# Side-chain replacements in a minibinder for a Frankia DUF4262 domain-containing protein

Target sequence: METELQFDGHRRHTAWIRDTIHRHGWAVQAVLAEPDTGEPDHAYTIGLTALHHPELLIAGLHPHDAAALLNQLATRIRAGDPPPADTTLDDLAPPRRHHLLTLDAAASDELLLHANALYQHPDGPPVAALQIIWSDPTGRLPWEAGCTGDATHQPLAGPPPDPPHRTTGDRPHP

Starting binder sequence: MSEIKEGIHVAPLKRGYYVLAIGPMAFILPNPKEEARKALREAEERGDEELARAFRKLLEFIE

Predicted structure:
């Protein structure tokens, strides 16, 4: 009885995902964390894989704010102006900066369940994804000195970039 | 009348989890009553009447 309702619910949601991708270009799915787990909410796109681009994920923001950023970047990607992976954007929602962090495959498998259900090949890796890392209000990313507030608590689902090398007398190359 | 026809989709996914879909966005809710009440307050505070109406409908659906 409950299993039949859940099966029907899953089927209806899958149909909604496919319809939304066809009509809108992609869907945005917010996954709210269980209370008292300490885990943040996250949201991700479903549909950019069909445009030959990694899906986008953001964690630790209110779902409505996350959706706004996901939709803005996805629109740029659809228009043929995809920012490179592992770069920092100054123009997504100033004054905050945003970094496009490549997700680990294990994190993609864990966090983008419905995107993987739609696009993962049976013998292939989980879908490619980029995490939008958001800065504090002064533009400092979580791995940068002086980052404060909620930005310091967002989980990083992939390796952060190396910080600039700064030792006495050295001349690091950018 | 189907929720899908009004651009709002509500369905159970697994024990204790529901999906609410509004336009091109879906929410996966592990505790739908508490999360829906919270989200409704936030939507009202932001002045987002379309989202507030969607969460009111979700609350009616689940109880």
């Amino acid at each position: 009885m409950e299993t039949e309702l859940q099966f029907d619910g899953h089927r209806r949601h899958t149909a909604w995902i496919r319809d939304t991708i066809h009509r809108h270009g992609w869907a945005v799915q917010a996954v709210l964390a269980e209370p008292d787990t300490g885990e943040p909410d996250h949201a991700y796109t479903i549909g950019l894989t069909a445009l030959h681009h990694p899906e986008l994920l953001i964690a630790g923001l209110h779902p409505h704010d996350a959706a706004a950023l996901l939709n803005q970047l996805a629109t740029r990607i659809r228009a043929g102006d995809p920012p490179p992976a592992d770069t920092t954007l100054d123009d997504l929602a100033p004054p905050r900066r945003h970094h496009l962090l490549t997700l680990d495959a294990a994190a993609s498998d864990e966090l983008l369940l419905h995107a993987n259900a739609l696009y993962q090949h049976p013998d292939g890796p989980p879908v490619a994804a980029l995490q939008i890392i958001w800065s504090d209000p002064t533009g400092r990313l979580p791995w940068e000195a002086g980052c404060t507030g909620d930005a310091t608590h967002q989980p990083l689902a992939g390796p952060p970039p190396d910080p600039p090398h700064r030792t006495t007398g050295d001349r690091p190359h950018p | 009348m189907s929720e899908i026809k009004e651009g709002i989709h509500v369905a159970p996914l697994k024990r204790g989890y529901y999906v609410l879909a509004i336009g091109p966005m879906a929410f996966i809710l592990p505790n739908p009553k508490e999360e829906a009440r919270k989200a409704l307050r936030e939507a009202e505070e932001r002045g987002d009447e379309e989202l507030a109406r969607a969460f009111r409908k979700l609350l009616e659906f689940i109880e």

All structures and binding effects described here are computed predictions, not measurements.

## Candidate 1

Problem: Would the V19H replacement loosen the binder's grip on the target?

Solution: Yes, its predicted grip loosens greatly. In the binder's third strand, V19 rests against target H13. With histidine there, no reliable bound arrangement emerges, perhaps because the larger, polar ring fits poorly. V19 stays.

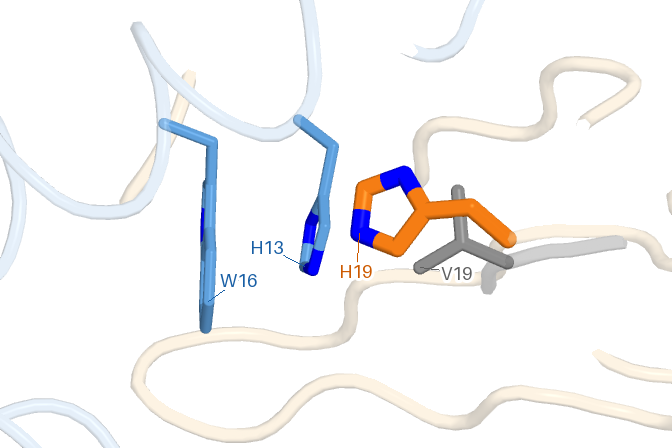
V19H beside target H13 and W16, with the old side chain gray, the new one orange and target residues blue. Throughout, dashed lines are the polar contacts of just the one model drawn; the description keeps to bonds found in a majority of the models.

## Candidate 2

Problem: How would you describe the impact of A26Y on binding?

Solution: Strongly negative, by prediction. Binder A26, in the fourth strand, touches target W16 and forms backbone hydrogen bonds with target V28 and A30. Tyrosine yields no dependable model of the complex; its bulk may disturb this strand pairing. The starting design stands.

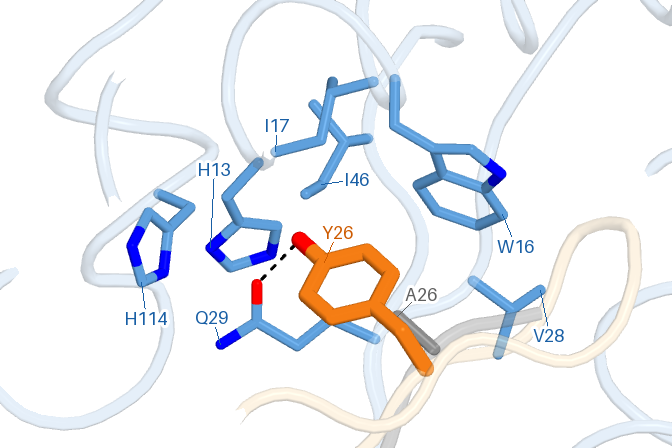
A26Y among target H13, W16, I17, V28, Q29, I46 and H114.

## Candidate 3

Problem: Does A39M make this a weaker binder?

Solution: No, it is predicted to be stronger. In the binder's first helix, A39 has no lasting target contact, whereas methionine reaches target L32. The added hydrophobic contact plausibly outweighs the lost packing of binder Y17 against target E34. A39M is carried forward.

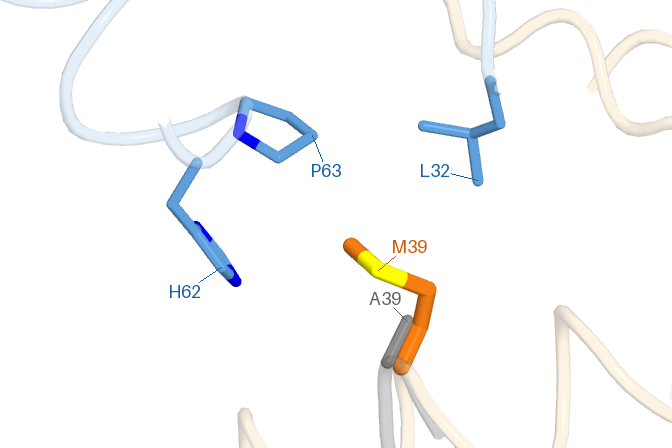
A39M near target L32, H62 and P63.

## Candidate 4

Problem: Would you expect F27L to destabilise the complex?

Solution: Yes, the modelled complex is less stable. Binder F27, in the fourth strand, covers target A30 and P63. Leucine keeps only the proline contact, and binder M39 leaves target L32. The broad ring probably fills this surface better, and F27 stays.

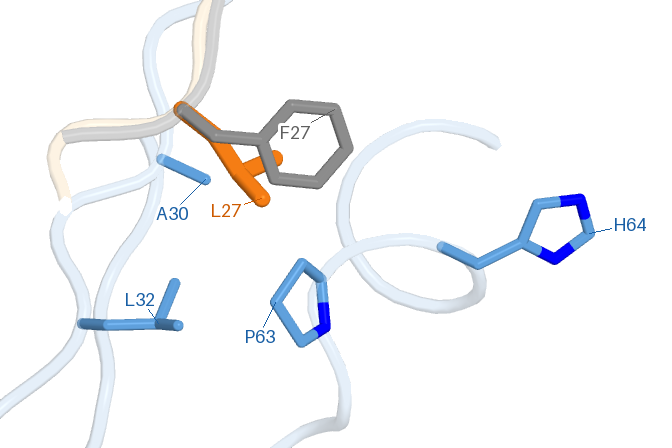
F27L with target A30, L32, P63 and H64.

## Candidate 5

Problem: Which direction does binding move with H9Y and P24N?

Solution: Upward, in the prediction. In the binder's second strand, H9 touches target R12 and W16, while tyrosine keeps the latter. Asparagine in the binder's loop retains proline's contact with target H24 and backbone bond to target V28, adding a hydrogen bond to target N71. Binder K14 and I28 also gain contacts with target Q6 and H13, respectively. Both replacements are kept, though neither can be credited alone.

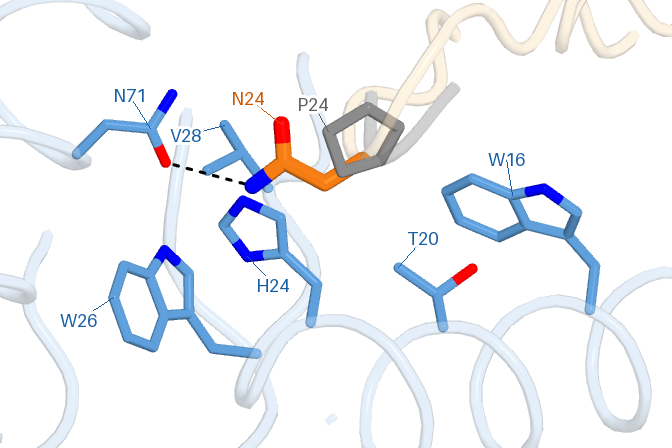
P24N among target W16, T20, H24, W26, V28 and N71.

## Candidate 6

Problem: Good or bad for binding: L13Q?

Solution: Bad, as modelled. Binder L13, in the second strand, lies against target H10 and H13. Glutamine holds neither, the binder shifts, and its K14 and I28 lose their new contacts. A nonpolar side chain seems to help seat this strand on the target helix. L13 stays.

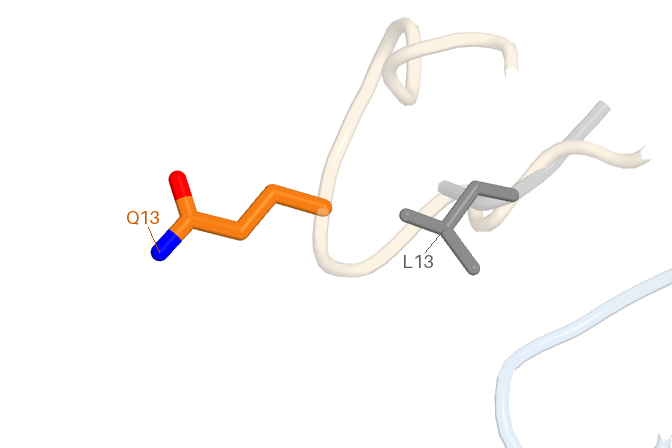
L13Q, with the old binder overlaid on the new pose and no target residue close enough to draw.

## Candidate 7

Problem: If the E35Q variant were made, would it lose grip?

Solution: No, its grip is expected to tighten. Binder E35, in the first helix, leans on target L32. Glutamine preserves this and hydrogen-bonds to the backbone of target A33, probably because its amide can donate a hydrogen bond where a carboxylate cannot. Binder E34 also meets target P35. E35Q joins the best design so far.

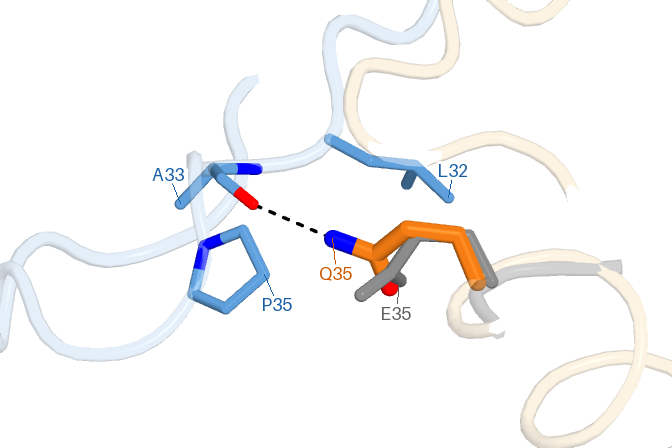
E35Q beside target L32, A33 and P35.

## Candidate 8

Problem: What impact do A26L and M39F have on binding?

Solution: A strongly negative one is predicted. At binder position 26, leucine keeps alanine's contacts and adds target I17 and Q29. At 39, phenylalanine keeps target L32 and adds target H62 and P63. These gains do not explain the decline, and either replacement could be responsible. Neither is kept.

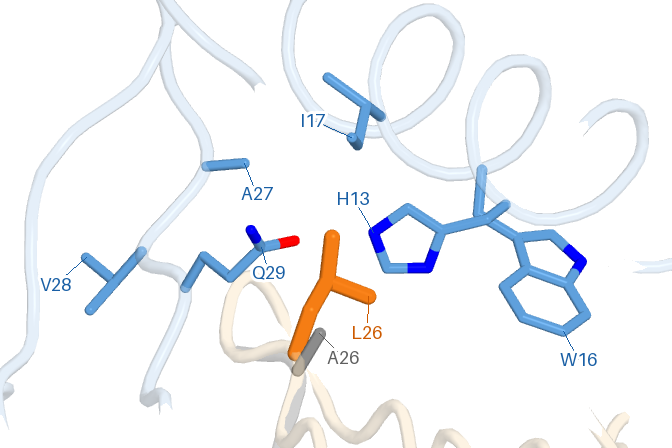
A26L among target H13, W16, I17, A27, V28 and Q29.

## Candidate 9

Problem: Does Y9I weaken the binder's hold?

Solution: Yes, computed binding is weaker. In the best design so far, binder Y9 only grazes target R12. Isoleucine settles against target R12 and W16, but binder K14, I28 and E34 lose contacts while others form. This rearrangement may cost more than it gains. Y9 stays.

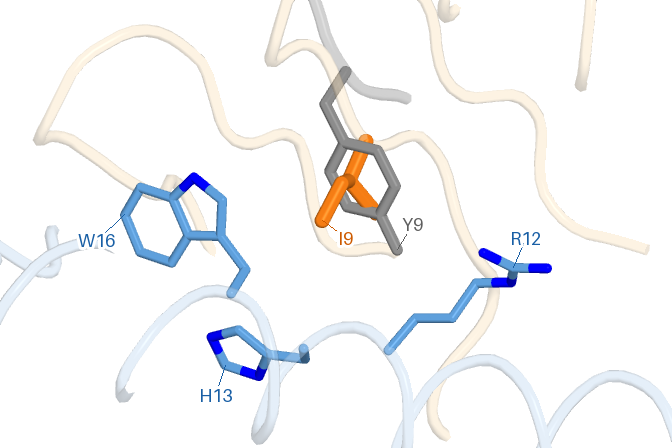
Y9I beside target R12, H13 and W16.

## Candidate 10

Problem: Would you expect Y9W with L13T to destabilise the complex?

Solution: Yes, predicted stability falls. Tryptophan extends binder position 9 across target R12, H13 and W16, but threonine loses leucine's contacts with target H10 and H13. That loss echoes L13Q, although the two effects cannot be separated here. Both replacements are dropped.

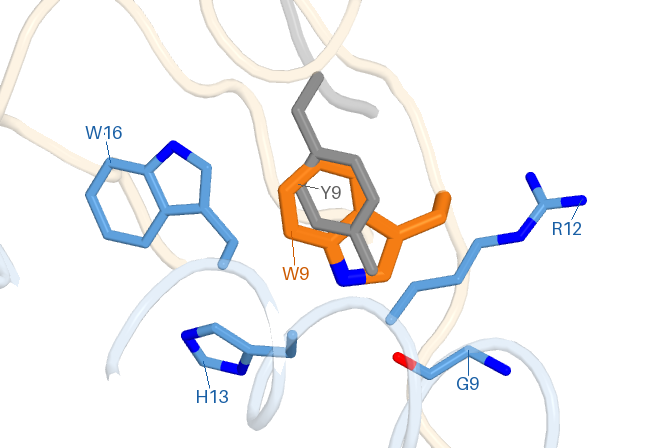
Y9W near target G9, R12, H13 and W16, with the old binder overlaid on the new pose.

## Candidate 11

Problem: Which way does binding move with Y9Q?

Solution: Downward, by computation. The binder exchanges tyrosine's faint contact with target R12 for glutamine's faint contact with target W16. So small a difference does not explain the result. Y9 remains.

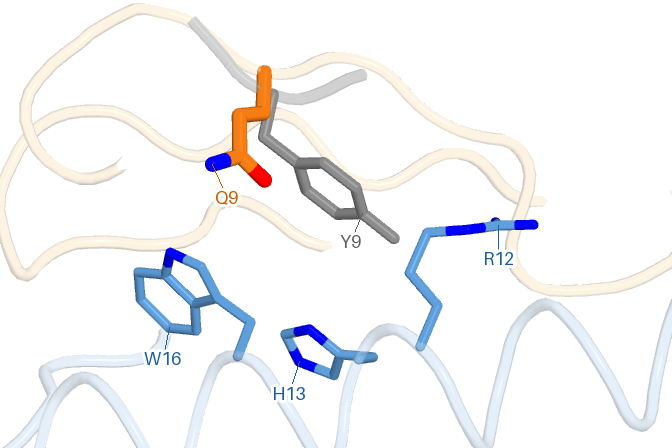
Y9Q with target R12, H13 and W16.

## Candidate 12

Problem: Good or bad for binding: A26I with K57F?

Solution: Good, according to the prediction. Isoleucine keeps alanine's strand pairing and contact with target W16, and also reaches target I17 and Q29. Binder position 57, in the second helix, has no lasting target contact before or after. A β-branched side chain may suit the strand, since leucine reaches the same residues in a much poorer candidate, but neither is tested alone. Both A26I and K57F go forward.

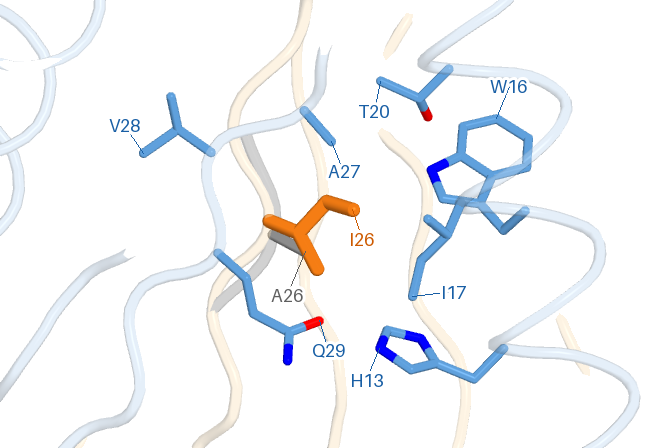
A26I among target H13, W16, I17, T20, A27, V28 and Q29.

## Candidate 13

Problem: Would the I26Y variant lose grip on the target?

Solution: Yes, its modelled grip loosens. Tyrosine retains isoleucine's partners, extends to target H13 and I46, and hydrogen-bonds to target Q29 and H114. However, binder I4, M25 and I28 lose target W16, A67 and H13, respectively. Accommodating the ring may disturb nearby packing. I26 stays.

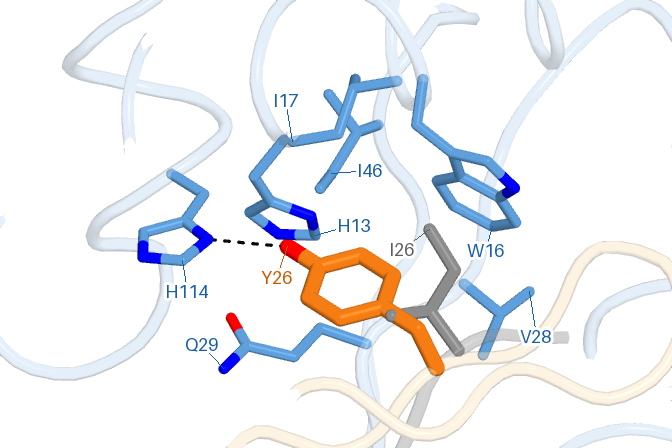
I26Y among target H13, W16, I17, V28, Q29, I46 and H114.

## Candidate 14

Problem: How would you describe the impact of M25R and D48N?

Solution: Negligible, as predicted binding goes. Binder M25, in the fourth strand, touches target P63 and A67. Arginine keeps the alanine contact and hydrogen-bonds to target H64, but both it and binder F27 lose target P63, possibly an even trade. Binder loop position 48 just brushes target H64 either way. Neither replacement is adopted.

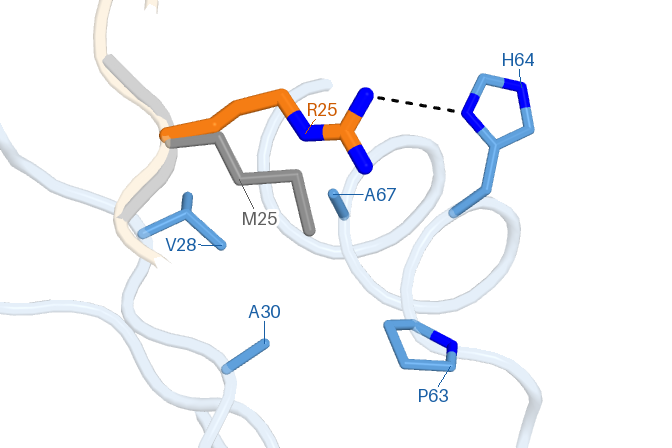
M25R near target V28, A30, P63, H64 and A67.

## Candidate 15

Problem: Does Y9F make this a weaker binder?

Solution: Yes, weaker in the prediction. Binder Y9 now rests on target W16; phenylalanine adds target R12 and H13. Meanwhile, binder P12 and N24 lose hydrogen bonds to target R12 and W26, and binder R15 loses its salt bridge to target E2. Removing the hydroxyl may alter how the binder sits. Y9 is retained.

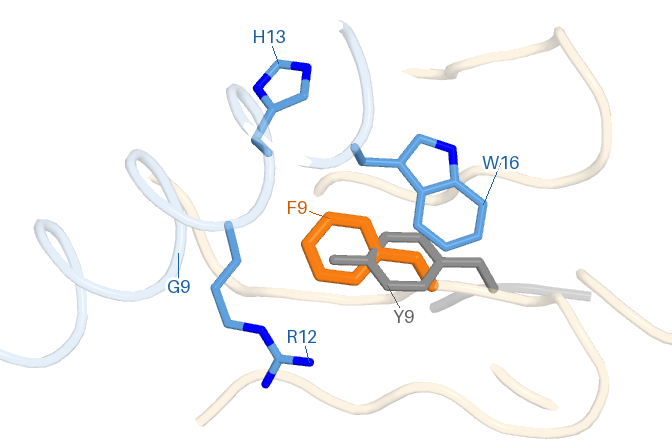
Y9F beside target G9, R12, H13 and W16.

## Candidate 16

Problem: Would you expect R15H with I26N to destabilise the complex?

Solution: Yes, computed stability drops. Histidine in the binder's loop gives up arginine's salt bridge to target E2. Asparagine preserves the strand pairing but trades isoleucine's packing against target W16, I17 and Q29 for a hydrogen bond to target H13. Either loss could matter, and neither replacement is kept.

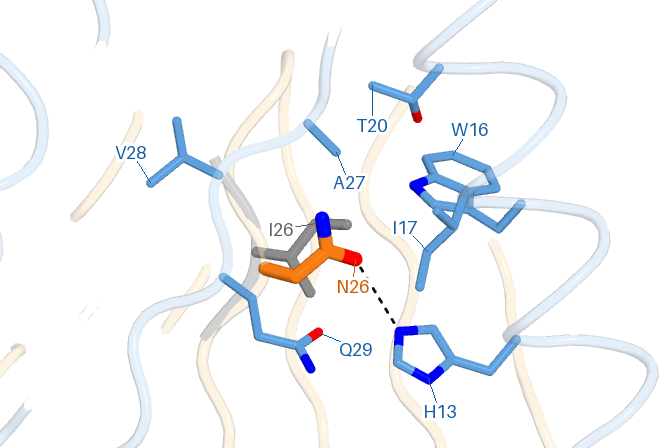
I26N among target H13, W16, I17, T20, A27, V28 and Q29.

## Candidate 17

Problem: Which direction does binding move with N24I?

Solution: Nowhere; predicted binding stays about flat. This binder loop position loses hydrogen bonds to target N71 and the target W26 backbone, but gains packing against target W26 and A27. Its backbone bond to target V28 survives. Nonpolar contact appears to compensate for polar bonding. N24 stays.

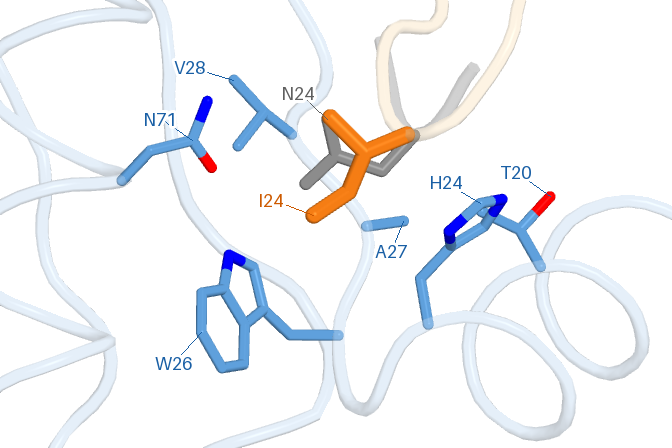
N24I among target T20, H24, W26, A27, V28 and N71.

## Candidate 18

Problem: Good or bad for binding: M1D?

Solution: Neither, as modelled. The binder's first residue skims target R12 as methionine and makes no lasting contact as aspartate, suggesting that it contributes little. M1 stays.

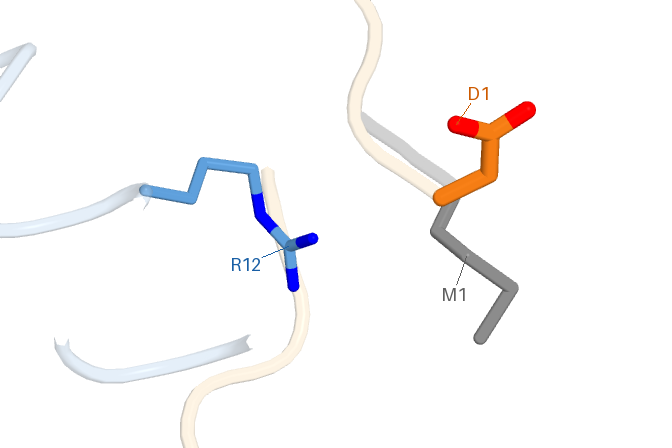
M1D with target R12.

## What this target wants from a binder

Candidate 12 is the best overall, with far better predicted binding than the start. It carries H9Y, P24N, A26I, E35Q, A39M and K57F.

Final sequence: MSEIKEGIYVAPLKRGYYVLAIGNMIFILPNPKEQARKMLREAEERGDEELARAFRFLLEFIE

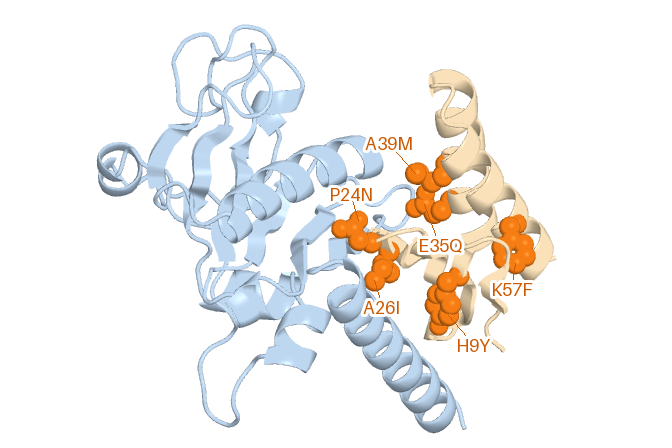
The final complex, with the target pale blue, the binder pale orange and side chains that differ from the start as orange spheres.

The predictions favor a binder strand whose backbone pairs with target V28, A30 and L32, with aromatic F27 covering target A30 and P63. Binder position 26 accommodates isoleucine against target W16 and I17, though its benefit is seen only alongside K57F. Facing the target helix, the favored binder residues are tyrosine at 9, nonpolar leucine at 13 and compact valine at 19. Near target L32 and A33, they are flexible, hydrophobic M39 and hydrogen-bond-donating Q35. Binder positions 1, 24, 25 and 48 tolerate the changes tried.

The predictions argue against giving the binder histidine at 19, tyrosine at 26, leucine at 27, polar side chains at 13, or isoleucine, glutamine or phenylalanine at 9, even where a replacement adds contacts.